# Editing a nanobody against a BON domain-containing protein

The target was a BON domain-containing protein from Actinoplanes missouriensis.

Target sequence: MRLTLASIAAAGEAITGNDAEEMISSIRAAFAAESEIEHVSVRIRTGFIAVGIFTVAAETARTNSCIRGVLERLGFANYSIRNVPLPEVVLEENSR

Starting nanobody, numbered sequentially rather than by an antibody scheme: QVQLQESGGGLVQAGGSLKLSCTASGLTDDVILMGWFRQIARKKREFVASIMWDNGRTNYLDSVKGRFIISRDDAKNTLYLQMNSLKPEDTAVYYCAALTLLPDEDDVDYDIYWGQGTQVTVSS

Predicted structure:
Amino acid sequence: MRLTLASIAAAGEAITGNDAEEMISSIRAAFAAESEIEHVSVRIRTGFIAVGIFTVAAETARTNSCIRGVLERLGFANYSIRNVPLPEVVLEENSR
Amino acid sequence: QVQLQESGGGLVQAGGSLKLSCTASGLTDDVILMGWFRQIARKKREFVASIMWDNGRTNYLDSVKGRFIISRDDAKNTLYLQMNSLKPEDTAVYYCAALTLLPDEDDVDYDIYWGQGTQVTVSS
């Protein structure tokens, strides 16, 4: 299982209340339709939407293509995608 | 800030059971999942089990499926690992972990919080 982070640029207008809940629900529903997506977490922030995407596939190019397809079908044109290393890699050098 | 503390480790005979606990403080709605990792001597930490914070879905390392059960108690902010049918190869330091999304000025980031670990020793 791998984590991918997506940041979706929001227009300068704040998204709050029911509009935020509808946006989160729409994003979750669109990703849930993809068999490669195990889970998605969505958070509305000032100026962007934060999306954490968990996938079963190890291949980053396939994962990124799937995520881009979902975001573009939702109508998002300005976003970035970053793949996160597995936790075991983080442990090697980061002892205090 | 998220702080995690494990307990429930110890010495047990093969075939025995232990229940690990992880008490969390400082949890926010940015937590995505919590889980258990273990470090066997001279090896990197390996994933053992996880639970998604939003929907409660669980995942397990294949070698522990059917023997280990991850669960949570939201009222106590506590994560559990019930370990049954323990084998000597389960001997490790067990770590609780929490993965969070962190907002940043112009980008999304993540953080991983670790407990200090609890030793589990399974003797034959």

Every structure and binding effect described here was computed, and none was measured.

Trial 1. The edits E105G and D106S removed two acidic side chains from the binder's CDR3. E105 had only grazed target F48, and D106 had no steady partner. As a variant of the current lead, the starting design, the pair was predicted to be about equally effective and was not kept. G105 still grazed F48, and S106 made a backbone hydrogen bond to target S7. Elsewhere, binder I112 gained target V89, while binder F37 and M52 lost target P87 and M1, respectively. Neither charge appeared essential.

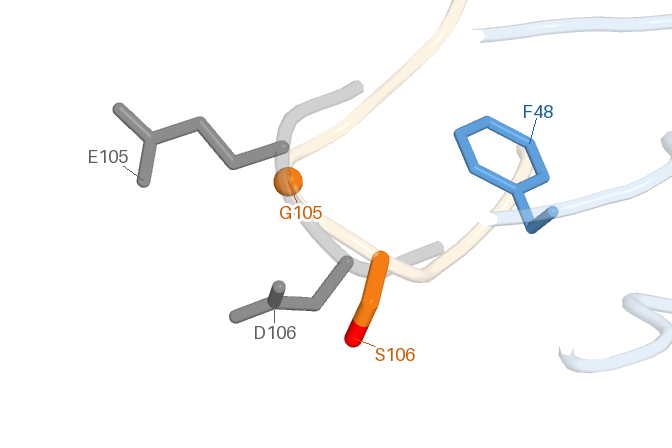
E105G and D106S with target F48; in the close-ups, old side chains are gray, new ones orange and target residues blue. Throughout, dashed lines are the polar contacts of just the one model drawn; the discussion ignores those that don't recur across predictions.

Trial 2. L101H put a polar ring in place of a CDR3 leucine that lightly touched target L5, R43, A50 and G52. Relative to the current lead, predicted binding deteriorated, and the edit was dropped. The variant could not be placed reliably, so its contacts were unknown. Histidine may have been too polar for this largely nonpolar patch of the target's strands.

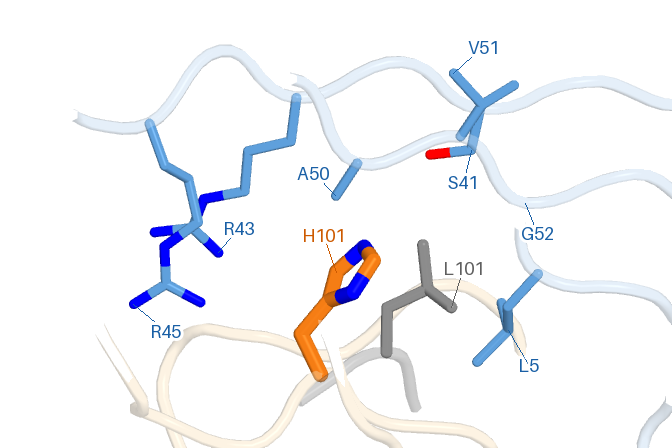
L101H with target L5, S41, R43, R45, A50, V51 and G52.

Trial 3. L101E gave a negative charge to the same binder position, where leucine skimmed target L5, R43, A50 and G52. The computed affinity trailed that of the current lead, so leucine stayed. No dependable pose emerged. Although target R43 offered a possible salt bridge, stripping water from a carboxylate among nonpolar neighbours probably cost more than such a pairing could return.

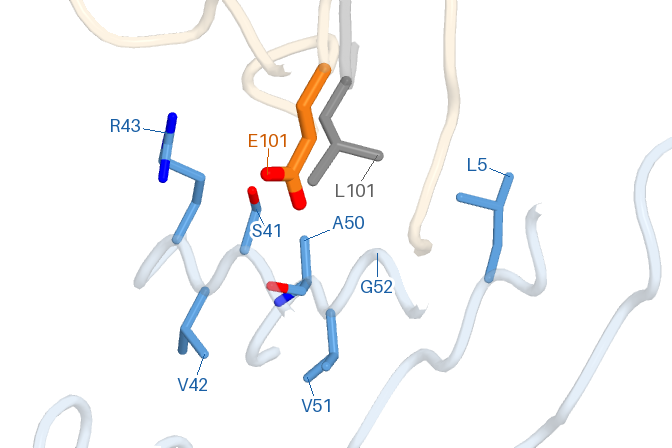
L101E laid onto the earlier design's pose, with target residues including L5, R43, A50 and G52.

Trial 4. L101D replaced that leucine, still in light contact with target L5, R43, A50 and G52, with the shorter acid. Grafting it onto the current lead loosened the predicted grip on the target, and it was discarded. The binding geometry was again uncertain. Together with histidine and glutamate, aspartate suggested that this site disfavored polar or acidic side chains.

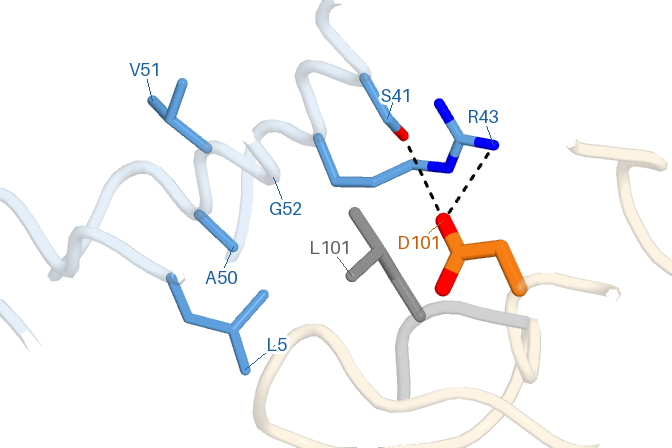
L101D with target L5, S41, R43, A50, V51 and G52.

Trial 5. P103F exchanged a CDR3 proline, which just brushed target R45 and F48, for an aromatic residue. Given this edit, the binder was expected to bind better, and it became the current lead. F103 lay against target R43, R45, F48 and A50, and binder D106 gained a backbone hydrogen bond to target S7. The ring probably filled space that proline could not reach. Arginines can be good neighbours for such a ring, since they offer both a hydrocarbon stem and a flat charged head.

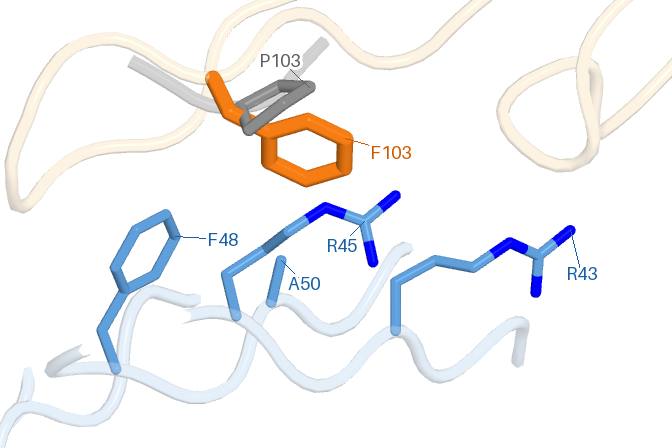
P103F with target R43, R45, F48 and A50.

Trial 6. M52I altered a CDR2 residue that rested against target M1, H39 and F54. This variant was a stronger predicted binder than the current lead and replaced it, carrying P103F along. I52 kept the same partners, while binder L33 reached target L86 and binder D54 regained packing and a hydrogen bond with target H39. Isoleucine branches close to the backbone and is less flexible than methionine, so it may have steadied this part of the loop.

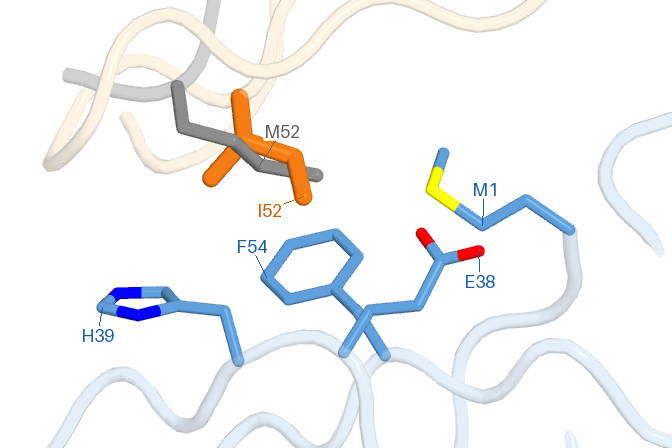
M52I with target M1, E38, H39 and F54.

Trial 7. D54Q and V108L were made together. In CDR2, D54 had hydrogen-bonded to target H39 and S41 and formed a salt bridge with target R43; in CDR3, V108 had nestled against target L5, S7 and A50. Modelled binding deteriorated sharply relative to the current lead, and neither edit was kept. Q54 retained only packing with H39, while L108 lost S7 and made a backbone hydrogen bond to target R82. Binder D30 switched from target R45 to R43, and binder I32 and I52 lost target L3 and M1, respectively. Losing the aspartate's polar bonds was a plausible cause, but the two effects could not be separated.

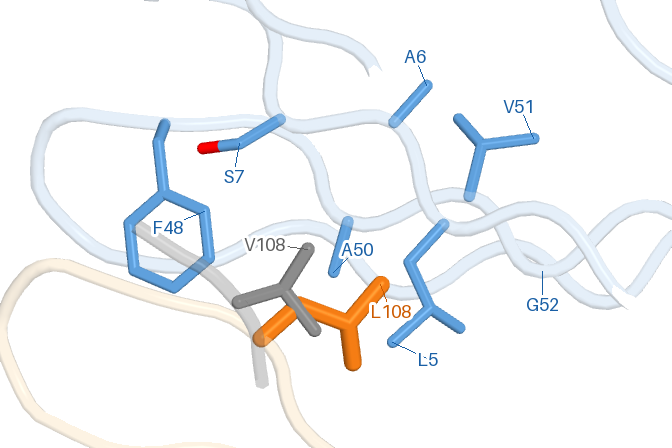
V108L with target residues including L5, S7, F48 and A50.

Trial 8. Y110F removed the hydroxyl from a CDR3 tyrosine that leaned on target L5 and V84. The predicted affinity fell short of the current lead's, so tyrosine was retained. F110 kept both partners and added target P85, which left the decline unexplained by the contacts. Touching more of a target need not mean a better fit.

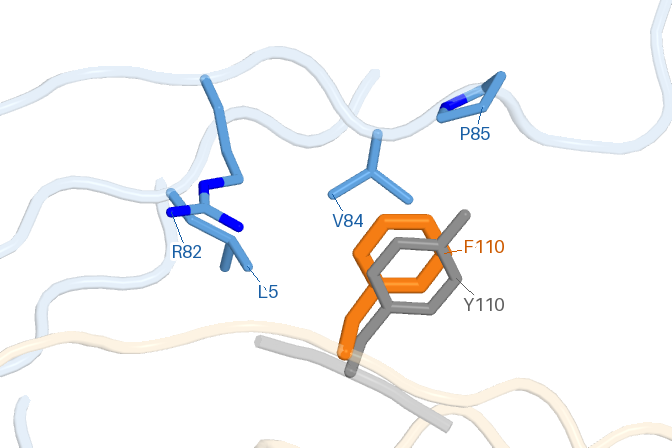
Y110F with target L5, R82, V84 and P85.

Trial 9. D30R reversed a CDR1 charge that had paired with target R45, and L99V shortened a CDR3 residue that lay against target L3. Adding both to the current lead loosened its modelled hold, and they were set aside. R30 sat close to the like charge of R45, V99 met target L86 instead of L3, and binder D54 lost its hydrogen bond to target H39. Charge repulsion was a likely contributor, though the altered packing could also have mattered.

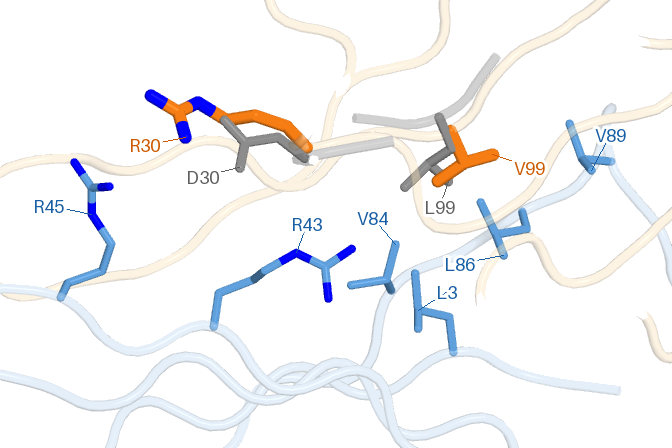
D30R and L99V with target L3, R43, R45, V84, L86 and V89.

Trial 10. I112V trimmed a methyl group from a residue late in CDR3 that contacted target V89. With this edit, the binder was expected to bind much as the current lead did, and the lead stood. V112 had no lasting target contact; binder F47 gained target E88, and binder L33 lost target L86. The contact with V89 seemed to be worth little, or to be easily offset.

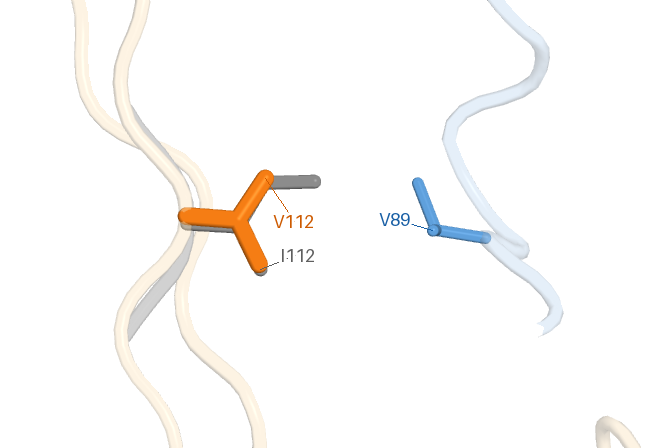
I112V with target V89.

Trial 11. I112W replaced the same isoleucine, beside target V89, with a much larger side chain. The variant was computed to be about as effective a binder as the current lead and was not adopted. W112 settled against target P87, as did binder F37. Binder D29 paired with target R45, and binder F47 took over target L86 from L33, but hydrogen bonds to target H39 and S7 were lost. The added bulk apparently rearranged contacts without a net benefit.

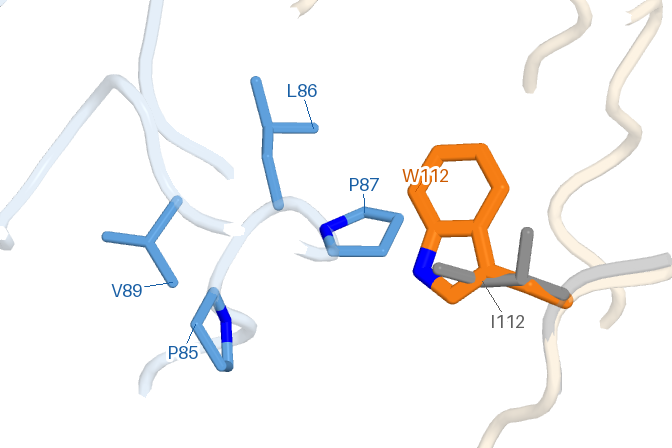
I112W with target P85, L86, P87 and V89.

Trial 12. I32L in CDR1 was combined with L101W in CDR3. I32 had contacted target L3, S41 and F54, while L101 only skimmed target L5 and R43. Relative to the current lead, predicted binding improved greatly, and both edits were carried forward with M52I and P103F. W101 spread across target S41, R43, A50 and V51, whereas L32 kept only F54. Binder L99 and Y110 gained target V84 and P85, respectively, while binder D29, D30 and L33 lost their respective links to target R43, R45 and L86. The broad, mostly nonpolar indole plausibly covered a patch that leucine underfilled and the more polar replacements did not suit. Neither edit was tried alone, however, so the credit belonged to the pair.

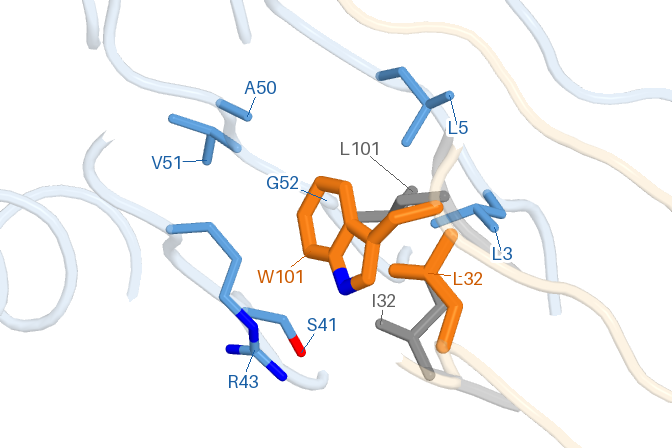
I32L and L101W with target L3, L5, S41, R43, A50, V51 and G52.

Trial 13. I52L moved the branch point of the CDR2 side chain that sat against target M1, H39 and F54. The expected affinity trailed that of the current lead, and isoleucine stayed. L52 reached the same partners, but binder L33 lost target M1 and binder R57 lost target E38. Because the two residues are isomers, the result pointed to shape rather than size, consistent with isoleucine's earlier advantage over methionine.

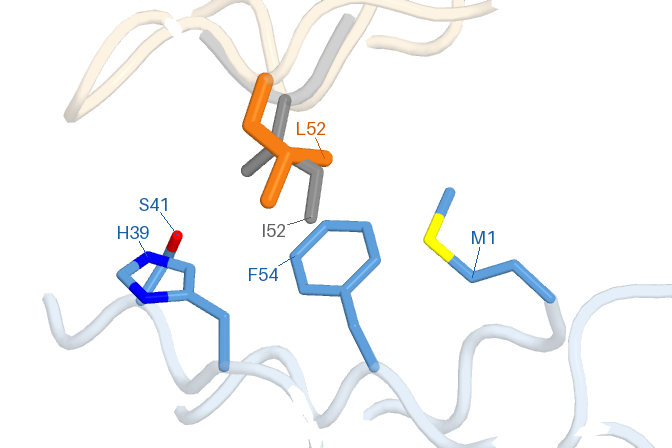
I52L with target M1, H39, S41 and F54.

Trial 14. I112E introduced an acid at a CDR3 position that by then only grazed target P85. Grafting it onto the current lead left the predicted grip about the same, and it was not kept. E112 made a glancing contact with target P87, binder D54 gained packing with target H39, and binder L99 lost target L3 and V84. Position 112 was probably exposed enough for a charge to remain in water.

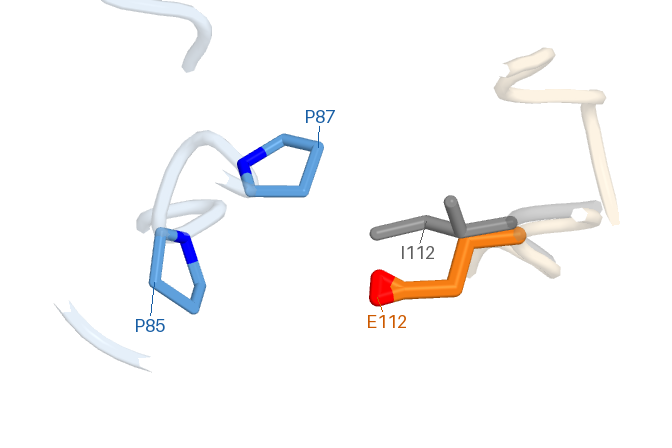
I112E with target P85 and P87.

Trial 15. R57K swapped one basic residue for another in CDR2, where arginine lay alongside target E38. Given lysine, the binder was predicted to bind about as well as before, so the current lead was retained. K57 formed a salt bridge with E38, binder N59 hydrogen-bonded to the same glutamate, and binder K44 met target V90. Salt bridges near solvent often do little more than repay the cost of displacing water, which may have been the case here.

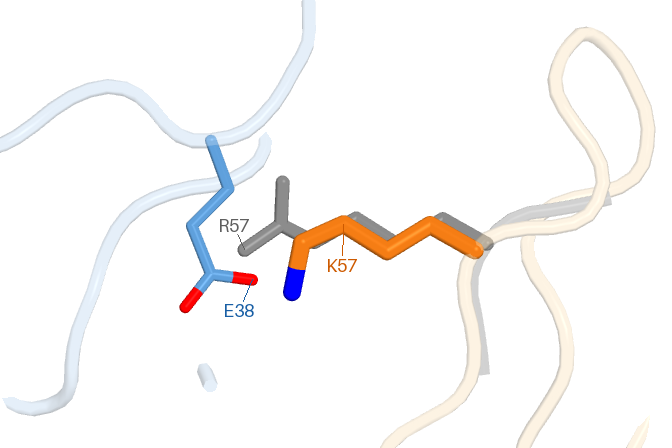
R57K with target E38.

Trial 16. Y110G removed a CDR3 side chain that stretched over target L5, R82, V84 and P85. As a variant of the current lead, this was a weaker predicted binder and was rejected. G110 kept only faint contact with L5 and V84. Losing the ring probably uncovered nonpolar target surface, and glycine may also have made the loop more mobile. The earlier phenylalanine result suggested that the ring alone was not the whole of tyrosine's contribution.

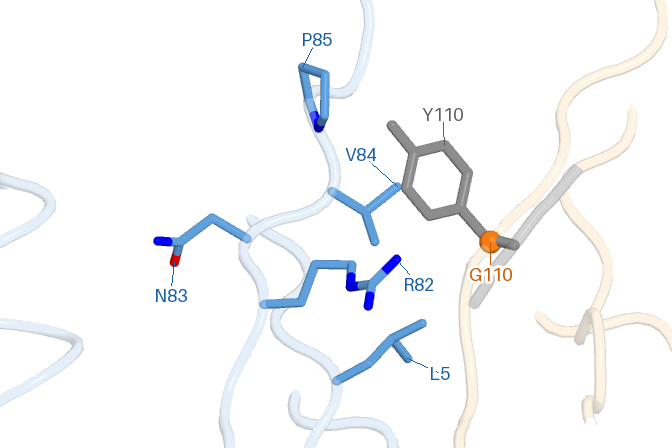
Y110G with target L5, R82, N83, V84 and P85.

Trial 17. D106F placed an aromatic ring where a CDR3 aspartate lightly brushed target S7 and F48. Computed binding persisted essentially unchanged relative to the current lead, which kept its aspartate. F106 touched the same residues just as lightly. A large hydrophobic side chain seemed to offer little where the loop did not press it against the target.

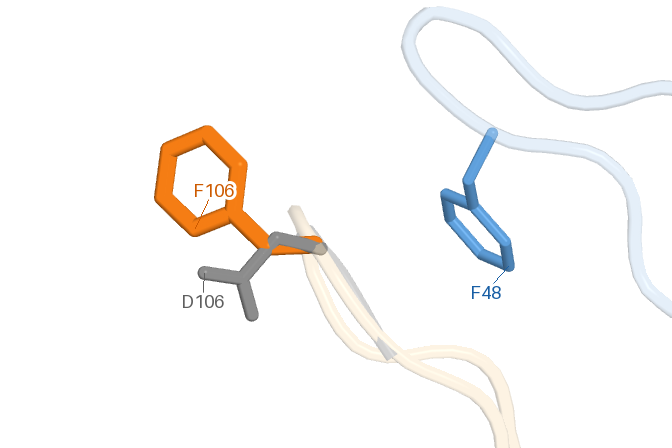
D106F with target F48.

Trial 18. R57A cut the CDR2 arginine next to target E38 back to a methyl group. The modelled affinity roughly equalled that of the current lead, and the edit was not taken up. A57 had no persistent contact with the target. With arginine, lysine and alanine all faring alike, the link from this position to E38 appeared dispensable.

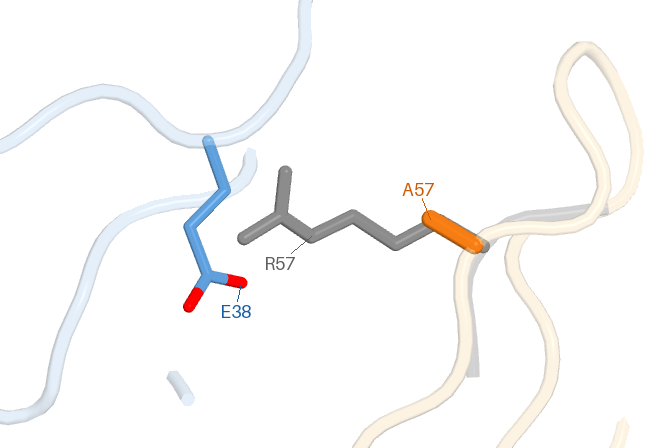
R57A with target E38.

Trial 19. I52W enlarged the CDR2 residue in contact with target M1, H39 and F54. Placing it in the current lead loosened the predicted grip, so isoleucine remained. W52 met the same target residues, but its neighbours' contacts shifted. Binder D54 traded its salt bridge with target R43 for one with target R28 and hydrogen-bonded to H39, binder D29 gained a backbone hydrogen bond to R43, and binder L33 and L99 lost target M1 and L3, respectively. The indole may have disturbed a fit that suited isoleucine's compact shape.

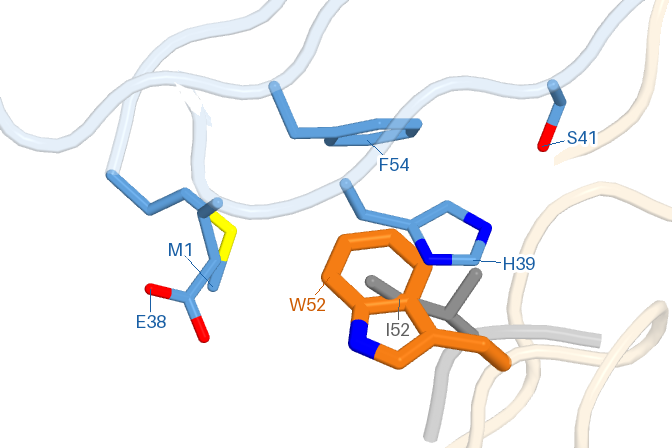
I52W with target M1, E38, H39, S41 and F54.

The best design overall carried I32L, M52I, L101W and P103F. It was predicted to bind far better than the starting nanobody, with moderate confidence in the modelled interface.

Final sequence: QVQLQESGGGLVQAGGSLKLSCTASGLTDDVLLMGWFRQIARKKREFVASIIWDNGRTNYLDSVKGRFIISRDDAKNTLYLQMNSLKPEDTAVYYCAALTWLFDEDDVDYDIYWGQGTQVTVSS

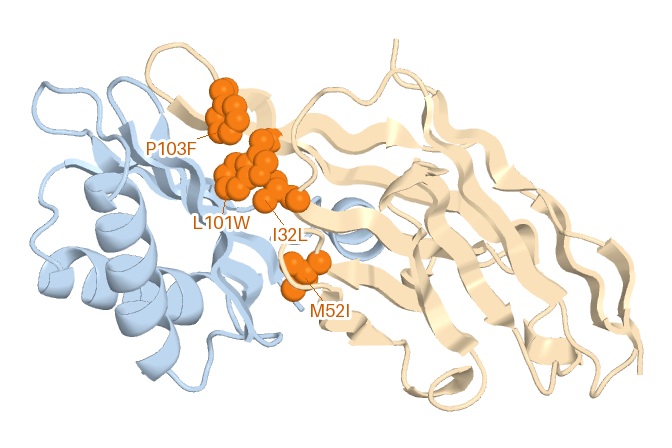
The whole final complex, with the target pale blue, the binder pale orange and the side chains changed by I32L, M52I, L101W and P103F as orange spheres.

Above all, the predictions favored aromatic CDR3 side chains laid across the target's strands. Binder F103 covered target R43, R45, F48 and A50, and binder W101 covered target S41, R43, A50 and V51, although its benefit was seen only together with L32. Binder position 110, over target L5, R82, V84 and P85, did better with tyrosine than with phenylalanine or glycine. In CDR2, position 52 favored isoleucine over methionine, leucine and tryptophan against target M1, H39 and F54.

Around this packing, the favored design met the target's arginines with acids: binder D30 and D54 paired with target R43, and binder D107 and D109 with target R82, though those last two acids were never edited. The predictions argued against histidine or an acid at binder position 101, against D30R with L99V, and especially against D54Q with V108L. They were largely indifferent to the edits tried at binder positions 57, 105, 106 and 112, which appeared to carry little of the interface.